Student: The target is 5-formyltetrahydrofolate cyclo-ligase from Allobaculum, and the binder is a 73-residue minibinder.

Target sequence: MIDRSEWIEKRKQISSRDLKNEQIARRILPFLKASSCIGYFYPVRQEADIFSLRDPGWTFVLPRVLDKTKMAFYDSTILKPGGFGIPEPVSDEEIVPDVLVIPLLVFCDGYRIGYGGGYYDRYLEKHPECLRIGIAFDEQEGQFEPESWDQRLDWIITPTRTLHYDRNGQ

Starting design: DMEEQLFKIFGFFEINGGGDLEDMKKALKIFKEKYNLSDEQFELIIKLAEEMFSGPDFTNDKLFEVIEELKKL

Modelled complex:
């Protein structure tokens, strides 16, 4: 059983984050260059993050929580302050990205631990053609057993590794 | 409406990598004011946010449970 508070504190203590983010950006570059539409996330300060290092020619779309179970991605050209001081895309036209860049707290063997709501697992199940790329610092590697419904990623990219997984069991 | 908005706040922090509990608490303070929650109701929500960041046991089932308790208060 993973203790989220332990791993959140561990992530806070990671040093040299700017250099590590640059190393991740360099490794993920071939995947992003091949994409027409990249699903990203809105960084809240402690994640591995390559947004500031992106090529301006790439199309990034950002997520919105729709209800208790669903999320979707939207054009991010214009963001507004949402209710409660959190930003959200202005657009209401849903876009399905071809590459998803997924934040995580802990990874193991292509699986990830997040915060328990299951939004990404449900999205990935619904959109199996999306290329699934997790980004993380190396310190976020842990040990845990996935649940049967957990969705394996295709790649996990760290400052030092480009890890590939065959999510179809091959 | 209030239930939907609470899921959106918790969901935002989940899908964007969890972030900082203090940023989440700021959003929840605004939520408290908008819906005129009592201190007792707010305490339930804050405890759940702390569980999201501290414990292996957080799930959306716990959020559903807290929402039902809020309706009773």
């Amino acid at each position: 059983m993973i203790d989220r508070s332990e791993w959140i504190e561990k992530r806070k203590q990671i040093s040299s984050r700017d250099l590590k983010n640059e190393q991740i950006a360099r490794r993920i570059l071939p995947f992003l260059k091949a994409s027409s539409c990249i699903g990203y996330f809105y960084p809240v300060r402690q994640e591995a993050d390559i947004f500031s290092l992106r090529d301006p020619g790439w199309t990034f779309v950002l997520p919105r929580v729709l209800d208790k179970t669903k999320m979707a991605f939207y054009d991010s050209t214009i963001l507004k302050p949402g209710g409660f001081g959190i930003p959200e895309p202005v657009s209401d036209e849903e876009i399905v990205p071809d590459v998803l860049v997924i934040p995580l707290l802990v990874f193991c063997d292509g699986y990830r631990i997040g915060y328990g709501g299951g939004y990404y697992d449900r999205y990935l199940e619904k959109h199996p053609e999306c290329l699934r790329i997790g980004i993380a610092f190396d310190e976020q590697e842990g040990q845990f057993e996935p649940e049967s419904w957990d969705q394996r990623l295709d790649w996990i990219i760290t400052p030092t590794r480009t890890l590939h997984y065959d999510r179809n069991g091959q | 409406d209030m239930e939907e908005q609470l899921f959106k706040i918790f969901g935002f922090f989940e899908i964007n990598g969890g972030g900082d509990l203090e940023d989440m608490k700021k959003a929840l303070k605004i939520f408290k004011e908008k819906y005129n929650l009592s201190d007792e109701q707010f305490e339930l929500i804050i405890k759940l946010a702390e569980e999201m960041f501290s414990g292996p046991d957080f799930t959306n089932d716990k959020l559903f449970e807290v929402i039902e308790e809020l309706k009773k208060l």

How does the binder sit?

Tutor: Its first helix makes most of the contacts. F12 rests against target Y42, I86 and P87, while I15 nestles among target P63, V65, M71, Y119 and Y120. E14 and N16 hydrogen-bond to the target's backbone. Side chains from the first two helices surround target F84, and the loop after the third helix meets the target's N-terminus. All structures and binding outcomes here are computed predictions, and none has been measured.

Student: What happens with E14D and A27S?

Tutor: Predicted affinity is higher, and this variant becomes the running best. Binder E14 bonded to the backbone of target G117, G118 and Y119; the shorter aspartate bonds to that of Y115 and G117. S27 keeps alanine's contact with target F84 and adds a hydrogen bond to its backbone. Both small polar groups seem well placed, though either could account for the gain.

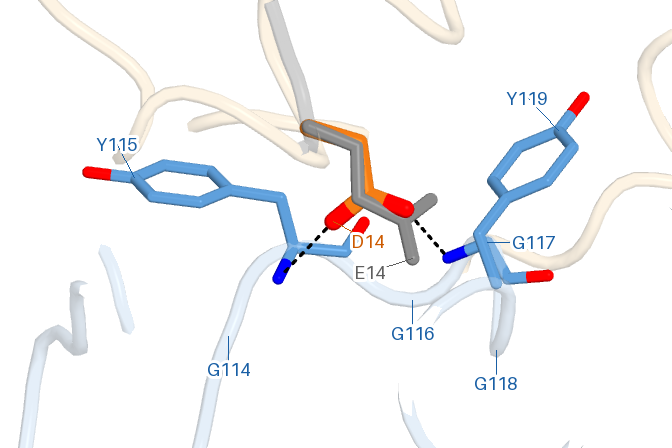
E14D beside target G114 to Y119, with the old side chain gray, the new one orange and target residues blue. The close-ups each come from a single predicted structure, whose polar contacts are dashed; the discussion ignores those that don't recur across predictions.

Student: How about N16F with M52W?

Tutor: The pair is predicted to bind far worse. Binder N16 hydrogen-bonded to the backbone of target Y42, which a phenylalanine side chain cannot do, and M52 lay against target Y115. The larger rings may crowd these sites, but the variant has no reliable placement, so its contacts are unknown.

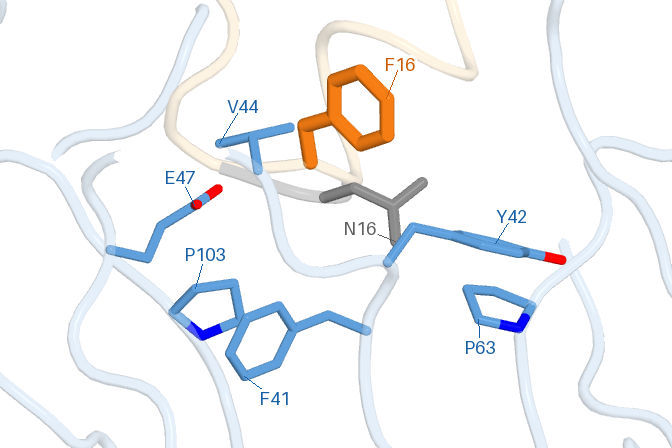
N16F with target F41, Y42, V44, E47, P63 and P103.

Student: And E4N, S54Y and F58Y?

Tutor: Predicted affinity is about the same, so the running best stays. Binder N4 grazes target L66 and D67, where glutamate had no steady contact. Y54 leans on target S5, which serine only brushed, and Y58 meets target G116 as phenylalanine did. Binder F7 gains target D67, while D14 loses its bond to target Y115, so gains and losses may cancel.

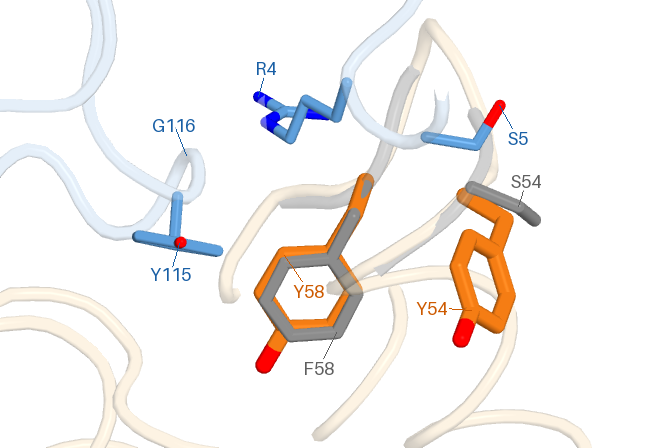
F58Y and S54Y with target R4, S5, Y115 and G116.

Student: What do D14S, N16Q and I30K do?

Tutor: They underperform in silico. Binder S14 and Q16 merely skim the target, without the backbone hydrogen bonds that D14 and N16 made. K30 still touches target F84, as isoleucine did. Binder I15 and G17 also lose their bonds to target Y120 and Y115, respectively. Serine may be too short and glutamine too long to hold this network together.

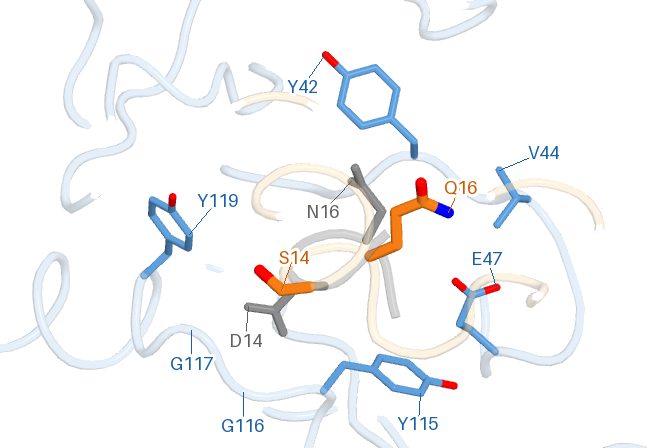
N16Q and D14S near target Y42, V44, E47, Y115, G117 and Y119.

Student: Suppose E4N and F58Y come with E68Q.

Tutor: That combination is predicted to bind better and is the new running best. Again binder N4 grazes target L66 and D67, Y58 sits on target G116, and F7 gains target D67. This time D14 keeps its bond to target Y115. Binder position 68 has no steady contact before or after. Removing negative charge near target D67 might help, but the contacts do not settle the cause.

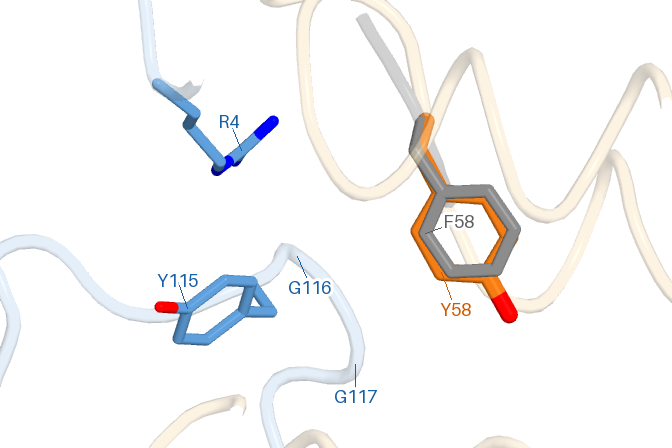
F58Y with target R4, Y115, G116 and G117.

Student: What about D14E with F31E?

Tutor: Predicted affinity is far lower. Binder E14 bonds to the backbone of target G117 and G118, giving up aspartate's bond to Y115. E31 loses the contact phenylalanine had with target F84, and binder Q5 comes off that ring too. A carboxylate is a poor partner for an aromatic face, which plausibly contributes, although the reversal at position 14 may also cost something.

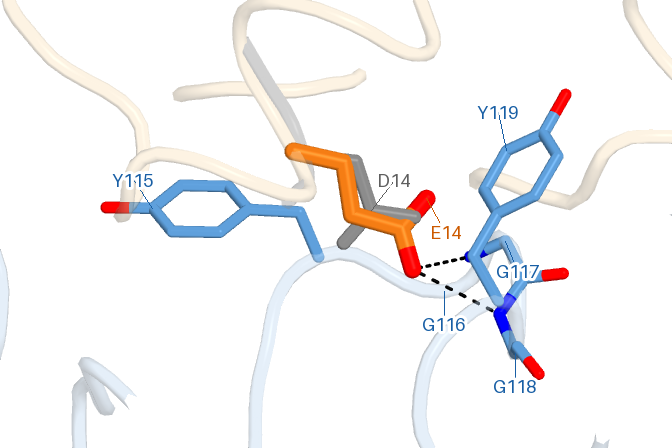
D14E beside target Y115 to Y119.

Student: How do F12L and G55N fare?

Tutor: They are predicted to bind far worse. Binder F12 spanned target Y42, V44, I86 and P87, whereas leucine keeps only I86 and turns toward V65, which binder I15 no longer touches. N55 retains glycine's backbone bond to target R4. The contacts point more toward the missing ring, whose broad face leucine probably cannot replace.

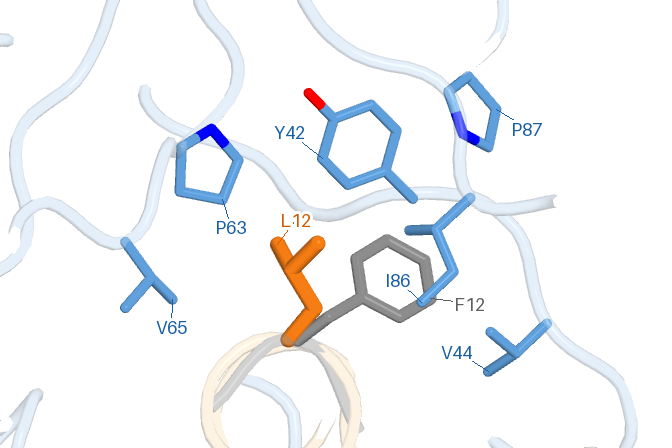
F12L among target Y42, V44, P63, V65, I86 and P87.

Student: What comes of G19E, S54Y and P56S?

Tutor: There is no real change in predicted affinity. Where glycine hardly touched the target, binder E19 reaches I8, forms a salt bridge with K12 and bonds through its backbone to Q46. Y54 trades a backbone bond with target R4 for contact with S5, and S56 gives up proline's contact with target M1. Binder F12 loses target V44, and D14 and M52 lose contacts with target Y115, perhaps offsetting the gains.

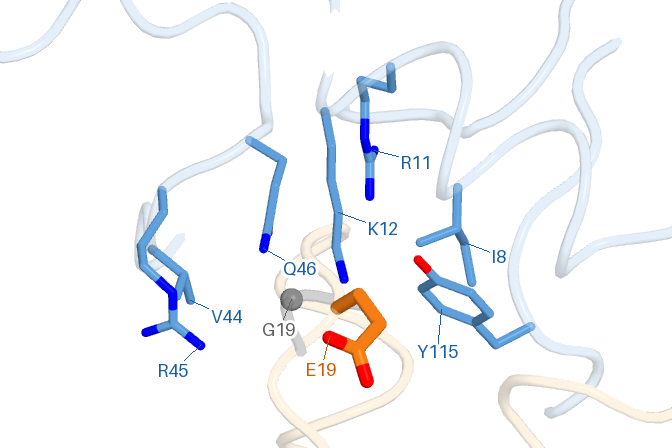
G19E with target I8, R11, K12, R45 and Q46.

Student: And just G19E and S54Y?

Tutor: This variant also ties in silico, so neither is kept, and P56S makes little difference in this setting. Binder E19 makes the same new contacts, and Y54 lies against target S5 and I8. Binder F12 and D14 suffer the same losses, and D23 loses its salt bridge with target R45. A new charge pair need not be a net gain.

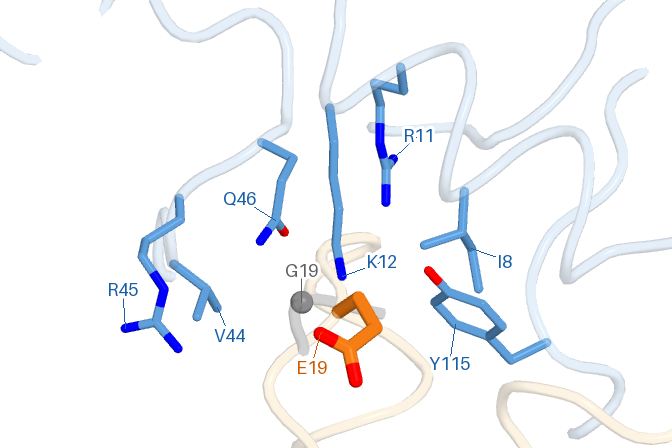
G19E near target I8, K12, V44, R45 and Q46.

Student: What is the effect of I9L, F13M and E51D?

Tutor: Predicted affinity is lower. Binder L9 touches target F84 as isoleucine did, and D51 loses glutamate's faint contact with target R4. M13 abandons target V44 and I86, where phenylalanine sat, and only brushes Y115. Binder F12 also loses target P87. Thinner hydrophobic packing may outweigh the extra backbone bonds that D14 picks up.

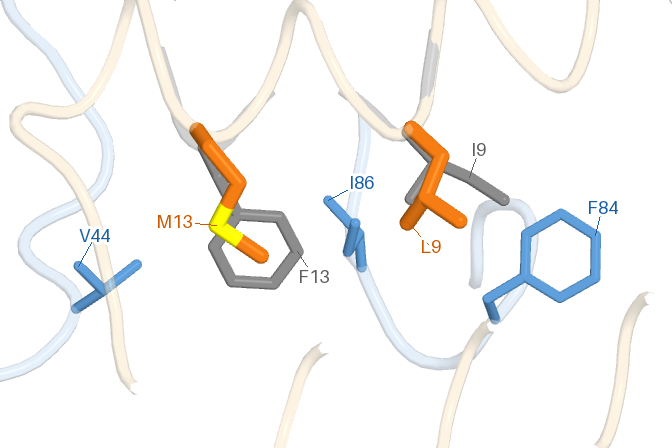
I9L and F13M with target V44, F84 and I86.

Student: How does a variant with F12Y, F31I and M52I compare?

Tutor: It underperforms in silico. Binder Y12 keeps target I86 but leaves Y42, V44 and P87 for V65 and E88, so the added hydroxyl may not fit where phenylalanine sat. I31 still meets target F84, while I52 swaps methionine's contact with target Y115 for a backbone bond to R4. Binder K8 gains a salt bridge with target E88, but D20 loses one with target R45.

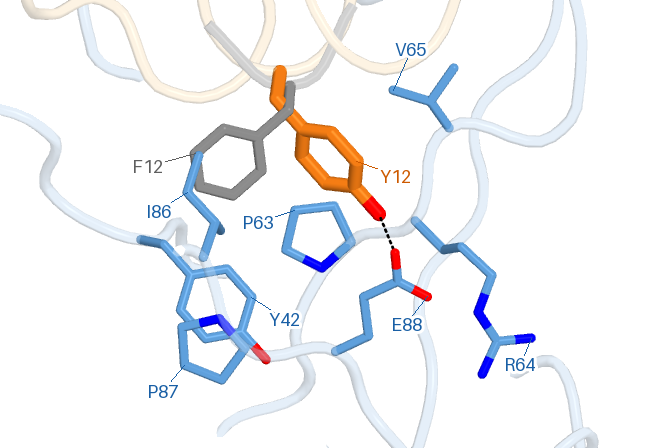
F12Y among target Y42, V65, I86, P87 and E88.

Student: What about I15V, F53L and P56S?

Tutor: They outperform the running best in silico, and this variant takes its place. Binder V15 keeps all of isoleucine's partners. L53 stays on target Y115 but releases I8, and the backbone bond with target S5 passes from position 53 to G55. S56 leaves target M1 and hydrogen-bonds to D3 and S5, which proline's side chain cannot do. Binder K8 also pairs with target E88. Since P56S was neutral earlier, its value may depend on the smaller residue at 53.

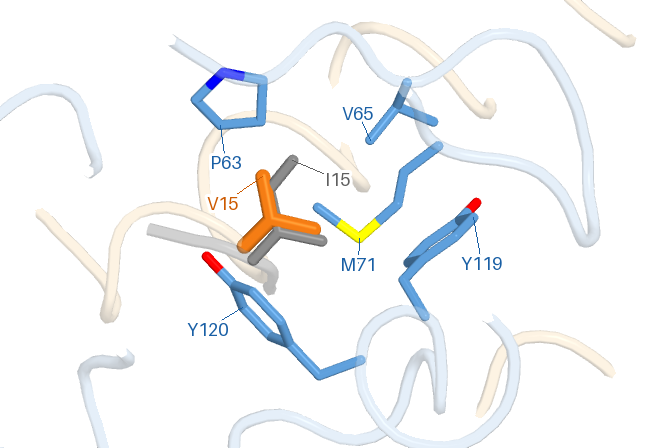
I15V among target P63, V65, M71, Y119 and Y120.

Student: What happens with D14E, N16D and L53M?

Tutor: The variant is predicted to bind far worse. Binder E14 still bonds to the backbone of target G117. D16 touches target Y42 but loses the backbone bond, probably because aspartate lacks asparagine's amide hydrogen donor. M53 leaves target Y115, and the salt bridge from binder K8 to target E88 disappears. Even similar-looking substitutions can undo several contacts.

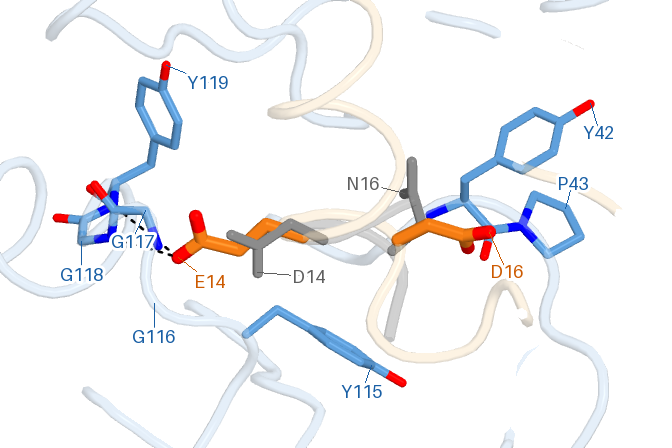
D14E and N16D with target Y42, P43 and Y115 to Y119.

Student: And D14W, M52I and L53A?

Tutor: Predicted affinity drops sharply. Binder W14 spreads over target Y115, G116, G117 and Y119, bonding to the backbone of Y115 instead of G117. Neither I52 nor A53 keeps its predecessor's contact with target Y115, and binder G55 loses its bond with target S5. The big ring apparently does not make up for what is lost.

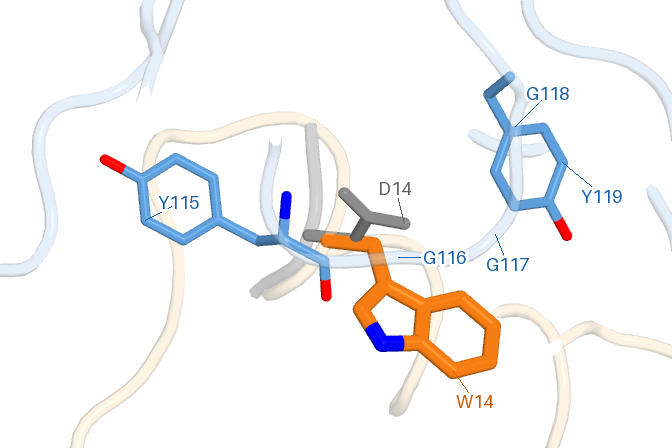
D14W beside target Y115 to Y119.

Student: What do G11D and F31I give?

Tutor: They underperform by a wide margin in silico, and the pose is too uncertain to read contacts from. Binder G11 lay just within reach of target V65 and Y119, so there may be little room for a charged side chain. F31I also removes a ring that rested on target F84, so the blame cannot be assigned.

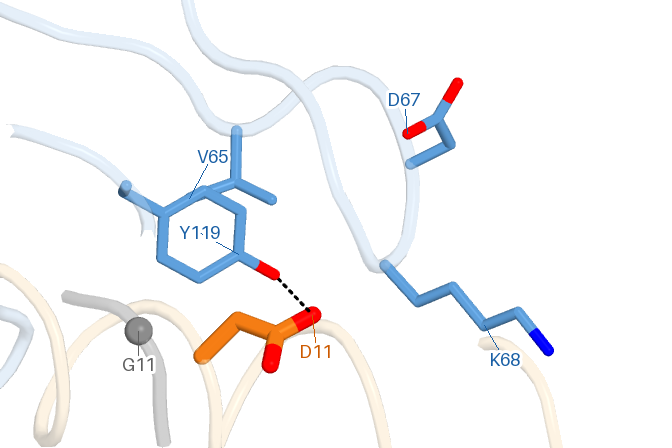
G11D with target V65, D67, K68 and Y119.

Student: How about F13M, S54N and D61N?

Tutor: This set is predicted to bind worse. Binder M13 moves from target I86 to Y115. N54 hydrogen-bonds to target S5, which serine only grazed, but G55 loses its bond to that residue and S56 its bond to target D3. N61 reduces a salt bridge with target K68 to a hydrogen bond. The new bond seems to come at its neighbors' expense.

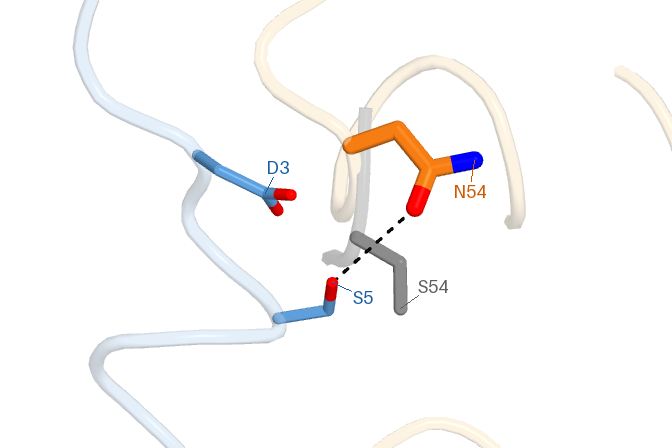
S54N with target D3 and S5, the old binder overlaid on the new pose.

Student: What about F31M, S54E and S56R?

Tutor: Predicted affinity is much lower. Binder M31 still touches target F84, and E54, like serine, only skims the target's N-terminus. R56 loses serine's bonds to target D3 and S5, making a backbone bond to R4 instead, and forms no salt bridge with D3. Arginine may be too long here. The first helix also loses contacts with target D67 and E88.

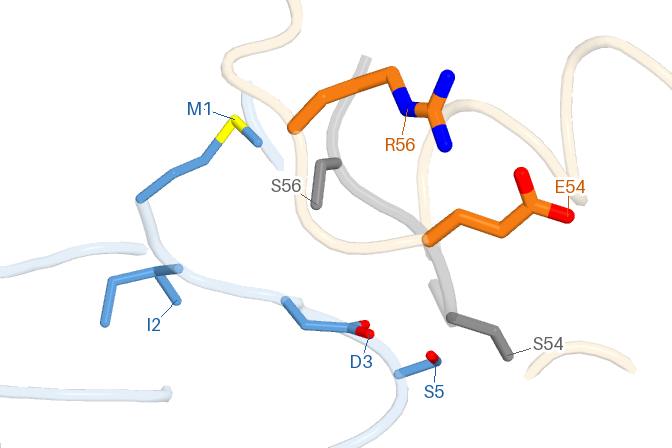
S56R and S54E with target M1, I2, D3 and S5, the old binder overlaid on the new pose.

Student: And F7M, F12I and F64Y?

Tutor: They are predicted to bind far worse. Binder M7 keeps target K68 but loses D67, and Y64 loses phenylalanine's contact with target K68. I12 keeps target I86 but shifts from Y42, V44 and P87 toward P63 and V65. As with leucine and tyrosine, that shift suggests phenylalanine fits this site best.

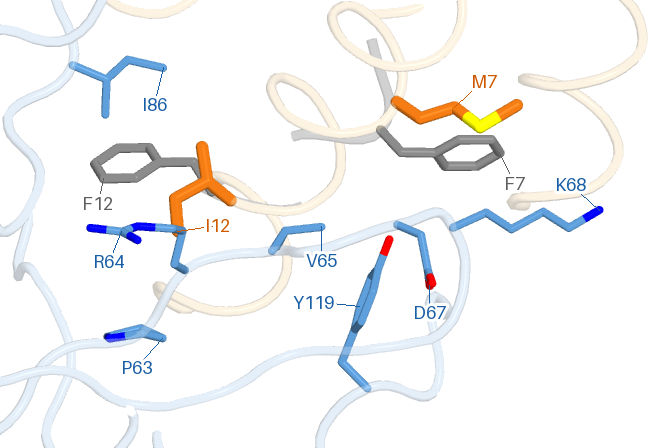
F12I and F7M with target P63, V65, D67, K68, I86 and Y119.

Student: Which design comes out best overall?

Tutor: The one carrying E4N, E14D, I15V, A27S, F53L, P56S, F58Y and E68Q. It is predicted to bind far better than the start, with a confidently modelled interface.

Final design: DMENQLFKIFGFFDVNGGGDLEDMKKSLKIFKEKYNLSDEQFELIIKLAEEMLSGSDYTNDKLFEVIQELKKL

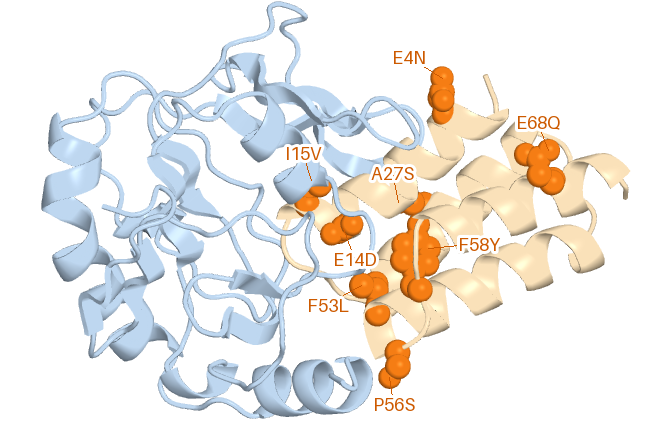
The final complex, with the target pale blue, the binder pale orange and side chains that differ from the start as orange spheres.

Student: So what does this target want from a binder?

Tutor: Every substitution came with others, so these preferences are inferences. The predictions favor phenylalanine at binder positions 12 and 13, covering the hydrophobic surface around target I86, and at 31, against target F84. They favor a compact branched side chain at 15, among target P63, V65 and Y120, with methionine at 52 and leucine at 53 on target Y115.

For polar contacts, they favor short side chains that reach the target's backbone: binder D14 to G117, N16 to Y42, S27 to F84, and S56 to S5. Binder K8, D20 and D61 add salt bridges with target E88, R45 and K68, respectively.

They disfavor replacing those phenylalanines, lengthening position 14 or 56, losing the asparagine at 16, and putting negative charge at 11 or 31. Extra contacts at the edge, as from binder positions 19 and 54, bring no predicted gain when established ones slip.